Mutations in a nanobody directed at a DUF5615 domain-containing protein

The starting design was a 124-residue nanobody (VHH) seated against a helix and neighbouring strands of a DUF5615 domain-containing protein from a Thermoproteota archaeon. All structures and effects described here came from computation rather than experiment.

Target sequence: MKVLTVGDLGIRGADDEEVLEAAAGLRVPLLSLDVKDFSRLHVSWLNGRMAHFGIILVSTKSLRILGPGGVAARVVEVLGWYRGQTGWVHYV

Starting design: QVQLVESGGGLVQTGDSLRLSCAASGRLSDIFFLGWFRQAPGKERELVAAIFLFDDSTYYADFAKGRFTISRDNAKNMLYLRMSSLKPEDTAVYYCAAHRIGYSSGYDYDNFYWGQGTQVTVSS

Backbone model:
Amino acid sequence: MKVLTVGDLGIRGADDEEVLEAAAGLRVPLLSLDVKDFSRLHVSWLNGRMAHFGIILVSTKSLRILGPGGVAARVVEVLGWYRGQTGWVHYV
Amino acid sequence: QVQLVESGGGLVQTGDSLRLSCAASGRLSDIFFLGWFRQAPGKERELVAAIFLFDDSTYYADFAKGRFTISRDNAKNMLYLRMSSLKPEDTAVYYCAAHRIGYSSGYDYDNFYWGQGTQVTVSS
Repeated sequence: MKVLTVGDLGIRGADDEEVLEAAAGLRVPLLSLDVKDFSRLHVSWLNGRMAHFGIILVSTKSLRILGPGGVAARVVEVLGWYRGQTGWVHYV
Repeated sequence: QVQLVESGGGLVQTGDSLRLSCAASGRLSDIFFLGWFRQAPGKERELVAAIFLFDDSTYYADFAKGRFTISRDNAKNMLYLRMSSLKPEDTAVYYCAAHRIGYSSGYDYDNFYWGQGTQVTVSS
């Protein structure tokens, strides 16, 4: 089952805009390790007055420090903070 | 929590250059990017350029590419916009802005701190 969490699989040649459009269409947040590309895409959507249902950006540094379990716990916390809201971006 | 004060606007001629400055104060730890927006009479505010605080990379609107340069002096908490080859259609109030990390209820810039704006007028 493909979850719209864009870890390493989401980065491998997937069109980042197509991935964000898919997440927005499903009304779910997007999780990505590609901090630069999705930060720029967020600004592009803001300028185009389009909404997504949230983007969680995880740096490789944070993943290294916290490990996968620590990142997962942090993501759950962030999702609770922004439940149901649109247009937000949060770094882990 | 963040205060933004713009300066450097004025009346210039077509083809001139102008540098806008923005003094940022307060807590920047919750800021996604610093940027410049503009609003011409009868138009919506639009993004001109942004610097992302996590890596200092930049983003430019299409009309600004090649003519405008955003930069930042972290030691002085200053944000700059150098505008060159100015045209009458660049006439607008220019706003310094800080995009907060956090939620928004829409696309109406609720996640932003704003300066008061500085007028740029480009005559032919």

Numbering is sequential along each chain, not by an antibody scheme, and residues are the binder's unless marked as the target's. CDR1 and CDR2 covered the target helix around Ser39 and Val43. CDR3 reached target His42, Leu46, Gln85 and His90, while framework residues met target Asn47 and Arg49. Each variant was built on and compared with the best design so far, called the template.

1. Phe32→Trp, Phe52→Tyr and Ser105→Ala were combined. Phe32 had rested on target Ser39, His42, Val89 and Tyr91, Phe52 on target Ser39, Arg40 and Val43, and Ser105 had grazed target Thr86. In predicted binding, the advantage went to the template. The variant had no reliable pose. Larger rings may have crowded the helix, but no mutation could be singled out.

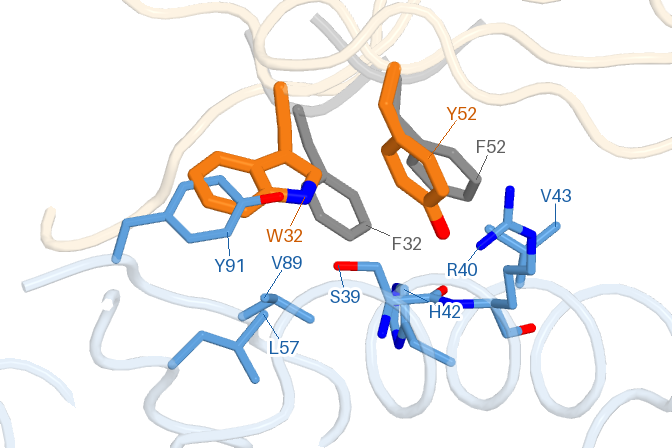
Phe32→Trp and Phe52→Tyr laid onto the template's pose near target Ser39, His42 and Val43, with old side chains gray, new ones orange and target residues blue. The close-ups each come from a single predicted structure, whose polar contacts are dashed; the discussion ignores those that don't recur across predictions.

2. Tyr59→Met replaced a CDR2 ring lying on target Val43 and Ser44. It tended to leave predicted binding alone and was not kept. Methionine touched target Arg40 and Val43, suggesting that a flexible nonpolar chain could cover this patch about as well as a ring.

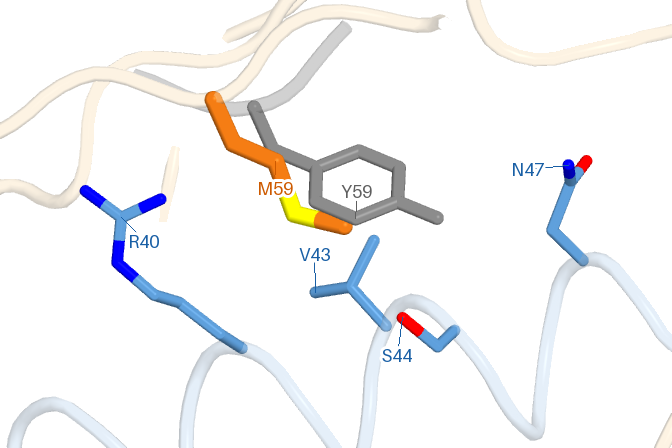
Tyr59→Met with target Arg40, Val43 and Ser44.

3. Asp55→Met removed a CDR2 carboxylate that had only brushed target Lys36. Modelled engagement was preserved, and the template stayed. Methionine lay against target Val35 and Lys36, but Phe32 lost target Tyr91 and Phe54 lost target Ser39, which may have cancelled the gain.

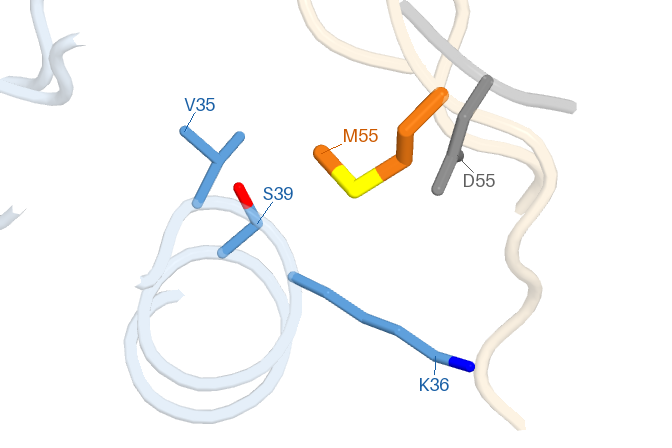
Asp55→Met with target Val35, Lys36 and Ser39.

4. Gly102→His, Ser104→Val and Tyr107→Asn altered CDR3. Gly102 had lightly touched target Tyr82, Trp88 and Val89, and Ser104 target Gln85 and Thr86. Tyr107 had covered target Arg49, Met50 and Ala51, hydrogen-bonding to the backbone of the last. The mutations left the predicted hold looser and were dropped. No dependable pose emerged, so crowding at 102 and loss of the ring at 107 were only possible causes.

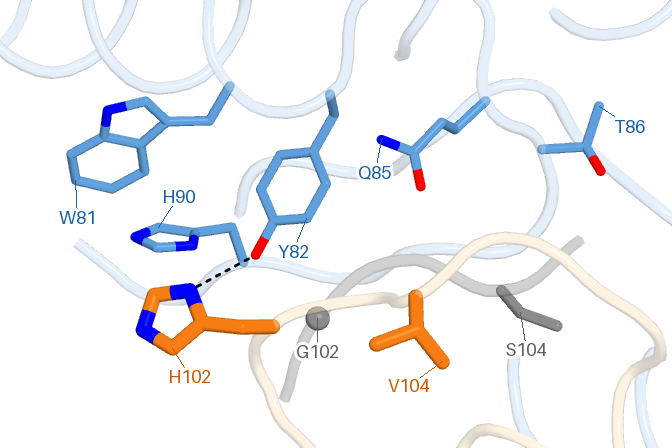
Gly102→His and Ser104→Val with target Tyr82, Gln85 and Thr86.

5. Phe32→Asn, Phe52→Leu and Gly106→Val replaced the two rings flanking target Ser39 and a glycine that skimmed target Thr86. The set was predicted to be detrimental to binding and was discarded. The binder could not be placed with confidence, perhaps because it had lost aromatic surface, although the valine might also have strained CDR3.

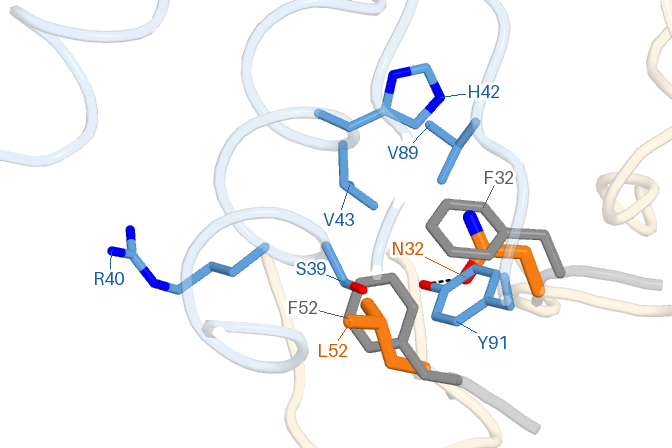
Phe32→Asn and Phe52→Leu with target Ser39, His42, Val43 and Tyr91.

6. Tyr59→Met was joined by Ile101→Gln and Tyr109→Met. Tyr59 had contacted target Val43 and Ser44, Ile101 target His90, and Tyr109 target Leu46. The computed affinity exceeded that of the template, and all three were carried forward. Met59 covered target Arg40, Val43 and Ser44, Gln101 hydrogen-bonded to the backbone of target Tyr91, and Met109 made no lasting contact. An amide pairing with a strand's backbone was a plausible source of the gain, though this variant did not isolate it.

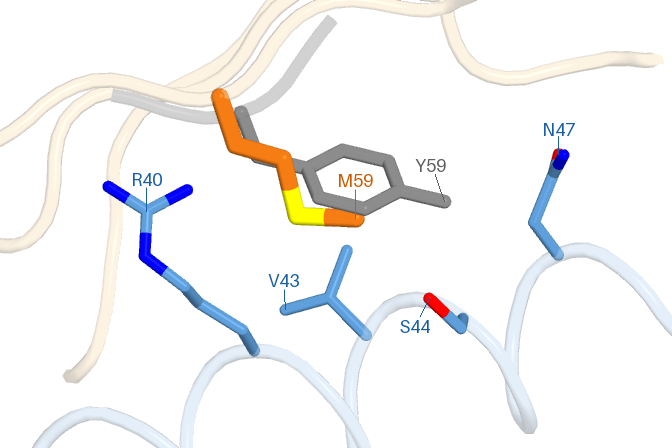
Tyr59→Met with target Arg40, Val43, Ser44 and Asn47.

7. Phe54→Tyr added a hydroxyl to the CDR2 ring that sat against target Val35, Ser39 and Tyr91. Predicted binding favored the variant, which became the template. Tyrosine kept those contacts and hydrogen-bonded to target Ser39, apparently supplying a polar partner without sacrificing packing.

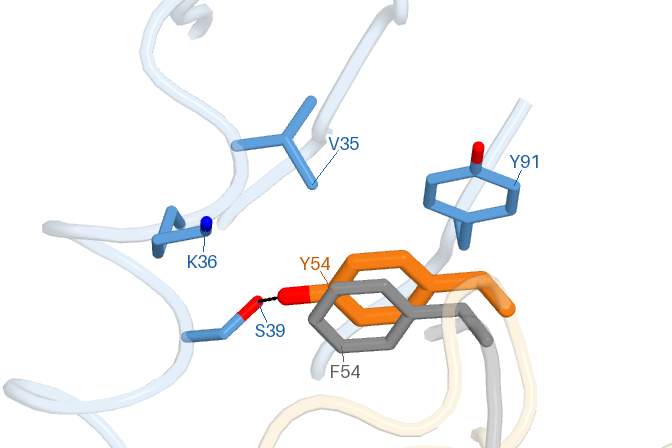
Phe54→Tyr with target Val35, Ser39 and Tyr91.

8. Asp55→Trp, Tyr103→Ala and Tyr107→Asp changed residues that had, respectively, grazed target Lys36, lain on target Gln85 and lain on target Arg49. Together they worsened predicted binding greatly and were not retained. Trp55 settled on target Val35, Ser39 and Tyr91, Ala103 touched target Tyr82 and Gln85, and Asp107 found no stable partner. Tyr54 lost target Val35 and its hydrogen bond, and Phe32 lost target His42. Tryptophan may have competed for the site of Tyr54, but the two lost CDR3 rings could also have mattered.

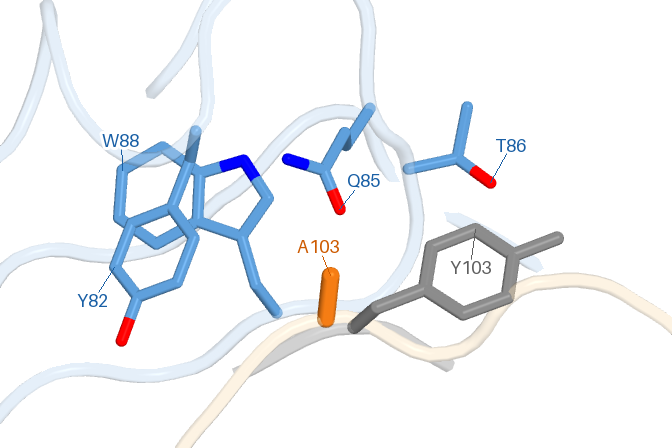
Tyr103→Ala with target Tyr82, Gln85 and Trp88.

9. Phe32→Ile replaced the CDR1 ring, which now spanned target Ser39, His42, Leu57 and Val89. Engagement was predicted to be impaired, and phenylalanine was kept. Isoleucine reached only target Val89 and Tyr91, and the hydrogen bond from Tyr54 to target Ser39 disappeared. The shorter, branched chain seemed unable to bridge helix and strands, despite being hydrophobic.

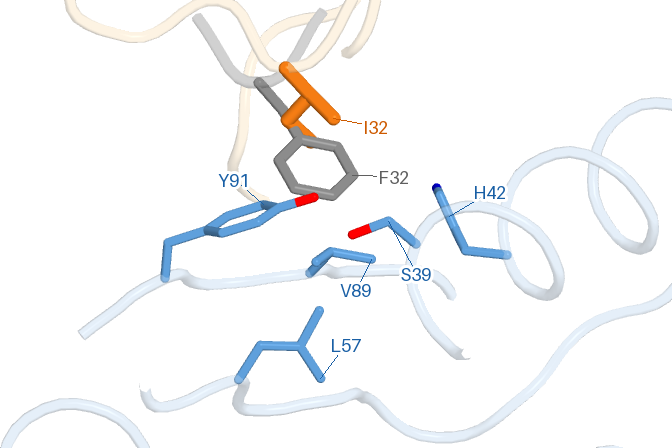
Phe32→Ile with target Ser39, His42, Leu57, Val89 and Tyr91.

10. Gln101→Ile restored the original residue where glutamine had rested on target His90 and bonded to the backbone of target Tyr91. This left the modelled hold much looser, and the template stood. Isoleucine only skimmed target Val89 and His90. Tyr107 regained target Met50 and Ala51, but Phe32 lost target Leu57, and framework Arg45 and Leu47 lost target Arg49 and Val43, respectively. Isoleucine's side chain cannot hydrogen-bond, so the result supported a role for the amide in variant 6.

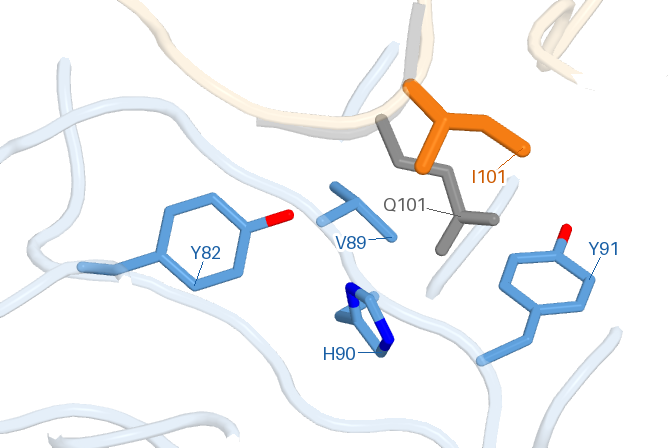
Gln101→Ile with target Val89, His90 and Tyr91.

11. Tyr54→Lys put a flexible cation in place of the ring that contacted target Val35, Ser39 and Tyr91 and hydrogen-bonded to the serine. It was predicted to be strongly detrimental to binding and was set aside. Lysine retained only target Tyr91. Its slender chain probably could not replace the ring's broad face, and nearby target Lys36 may have repelled it.

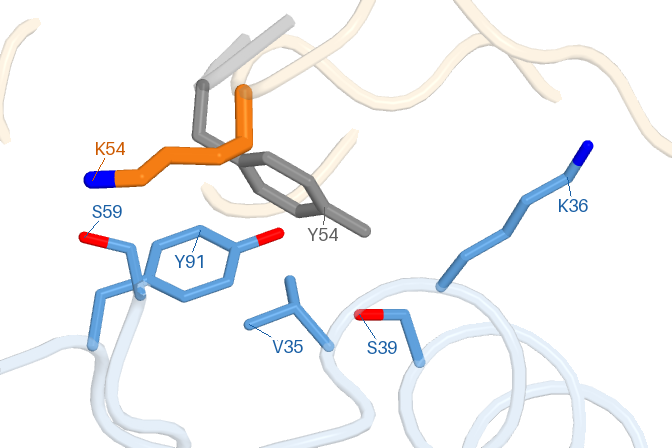
Tyr54→Lys with target Val35, Lys36, Ser39 and Tyr91.

12. His99→Glu changed a CDR3 residue hydrogen-bonded to target His42. The predicted affinity surpassed that of the template, and the mutation was adopted. Glutamate kept the bond and also pressed against the histidine, for which a carboxylate is plausibly a better hydrogen-bond acceptor. Adjustments nearby may have contributed: Phe33 gained target Leu46, the Gly102 backbone switched its hydrogen bond from target Val89 to Tyr82, and Tyr103 moved from target Gln85 to Trp81.

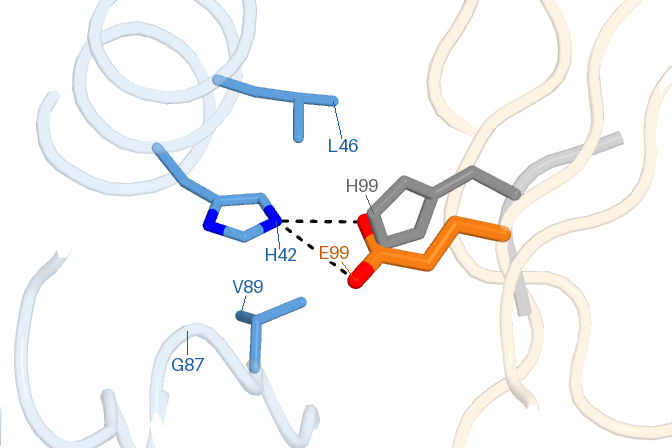
His99→Glu with target His42, Leu46 and Val89.

13. Gln101→Asn shortened by one methylene the side chain that lay on target His90 and Tyr91 and bonded to the latter's backbone. The template had the advantage in predicted binding and remained. Asparagine made the same contacts, so these did not explain the result. The shorter reach may have given poorer geometry.

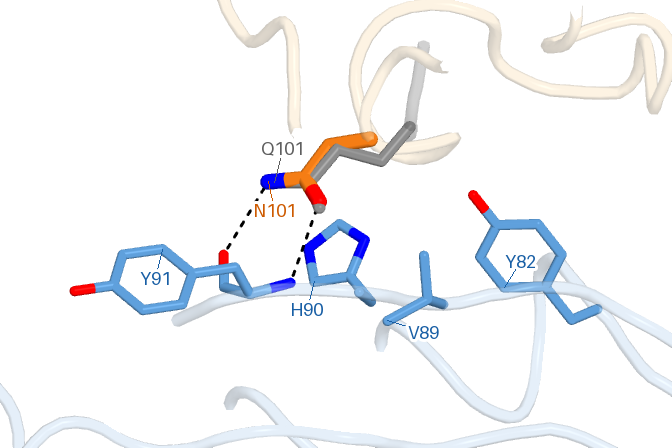
Gln101→Asn with target Val89, His90 and Tyr91.

14. Phe32→Gly, Tyr54→Ser and Phe112→Tyr were introduced together. Phe32 had touched target Ser39, His42, Leu57, Val89 and Tyr91, Tyr54 target Val35, Ser39 and Tyr91, and Phe112 target Leu46. The combination worsened computed binding severely and was not taken forward. No credible pose remained. Loss of the rings at 32 and 54 was the likely cause, given the single mutations there, and the effect of Tyr112 was unresolved.

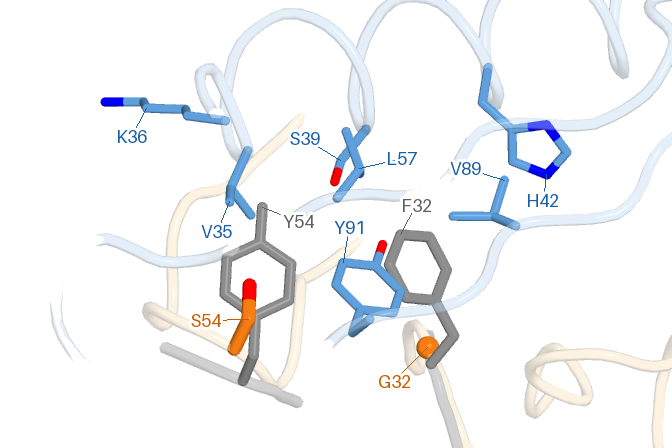
Phe32→Gly and Tyr54→Ser with target Val35, Ser39, His42 and Tyr91.

15. Tyr54→Pro exchanged the aromatic ring on target Val35, Ser39 and Tyr91 for a small one that constrains the backbone. Predicted engagement was heavily impaired, and tyrosine stayed. Proline touched only target Tyr91, and the binder shifted. Phe32 lost target His42 and Tyr91, and Phe33 lost target Leu46. New contacts from Ser57, Gly102 and Tyr107 evidently did not compensate. As with lysine, missing aromatic packing was a likely cause, perhaps compounded by loop distortion.

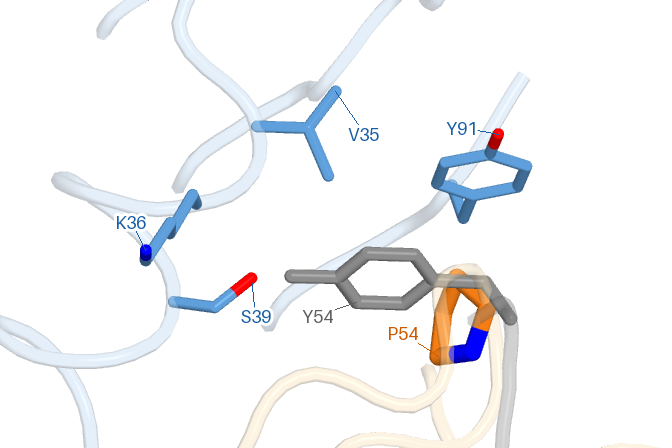
Tyr54→Pro with target Val35, Ser39 and Tyr91.

16. Phe32→Thr, Met59→Ala and Gly102→Leu altered all three CDRs. Phe32 had bridged the target's helix and strands, Met59 had covered target Arg40 and Val43, and the Gly102 backbone had bonded to target Tyr82. The expected hold was far looser, and the set was rejected. The pose was too uncertain to interpret. Reduced packing at 32 and 59 or added bulk at 102 could each have contributed.

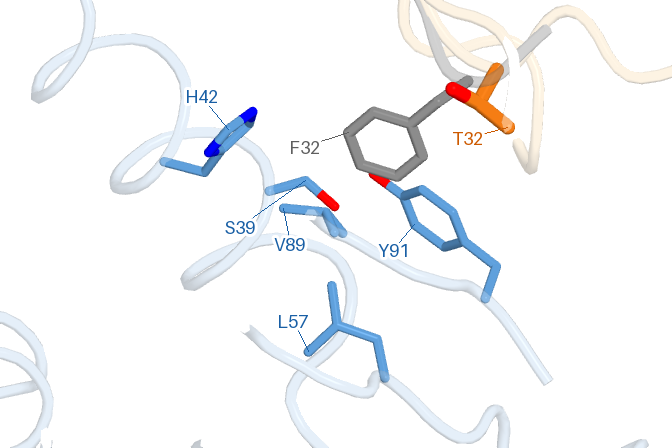
Phe32→Thr with target Ser39, His42, Leu57, Val89 and Tyr91.

17. Phe112→Leu replaced a CDR3 ring resting on target Leu46. It was predicted to be neutral for binding, and the template was retained. Leucine kept the contact, although Tyr103 lost target Trp81. Nonpolar bulk appeared to suffice here without aromaticity.

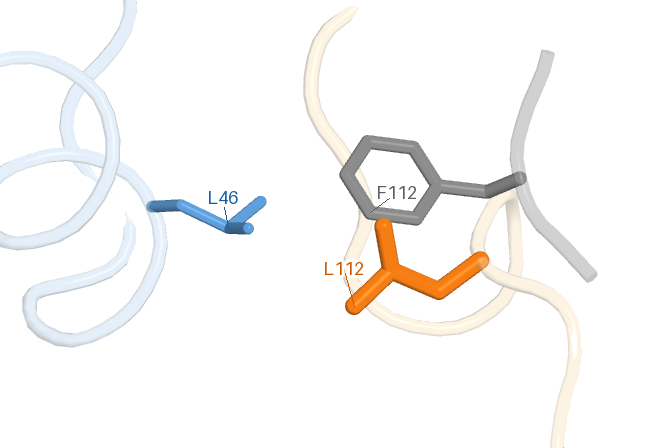
Phe112→Leu with target Leu46.

The best design overall was variant 12, carrying Phe54→Tyr, Tyr59→Met, His99→Glu, Ile101→Gln and Tyr109→Met. Its interface was modelled with confidence, and it was predicted to bind far better than the starting design.

Final design: QVQLVESGGGLVQTGDSLRLSCAASGRLSDIFFLGWFRQAPGKERELVAAIFLYDDSTMYADFAKGRFTISRDNAKNMLYLRMSSLKPEDTAVYYCAAERQGYSSGYDMDNFYWGQGTQVTVSS

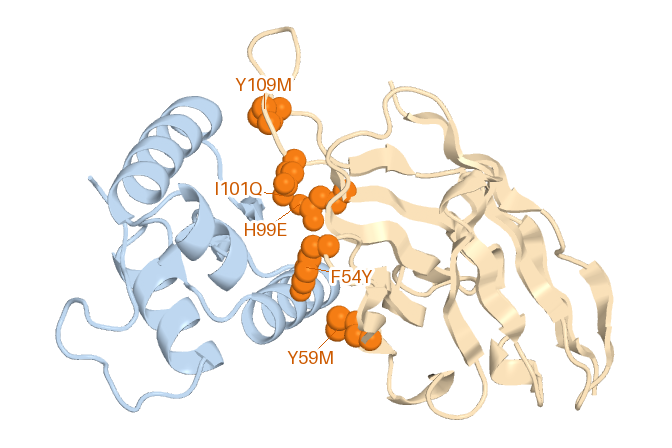
The final complex, with the target pale blue, the binder pale orange and side chains that differ from the start as orange spheres.

The predictions favored aromatic packing where the target's helix meets its strands, together with well-placed polar partners. Position 32 was best served by phenylalanine, spanning target Ser39, His42, Leu57, Val89 and Tyr91. Position 54 preferred tyrosine, which covered target Val35 and Tyr91 and hydrogen-bonded to target Ser39. In CDR3, glutamate was favored opposite target His42 at position 99, and the full length of glutamine at 101 for the backbone of target Tyr91.

Positions 59 and 112 accepted methionine and leucine, respectively, in place of rings. Phe33 and Phe52 covered target Val43, while Glu44 and Asp55 formed salt bridges with target Arg49 and Lys36, but the variants did not establish that these were required. The predictions argued against smaller or nonaromatic residues at 32 and 54, and against isoleucine or a shorter amide at 101. Replacing Phe52, Gly102 or Tyr107 also called for caution, although these were changed only alongside other residues.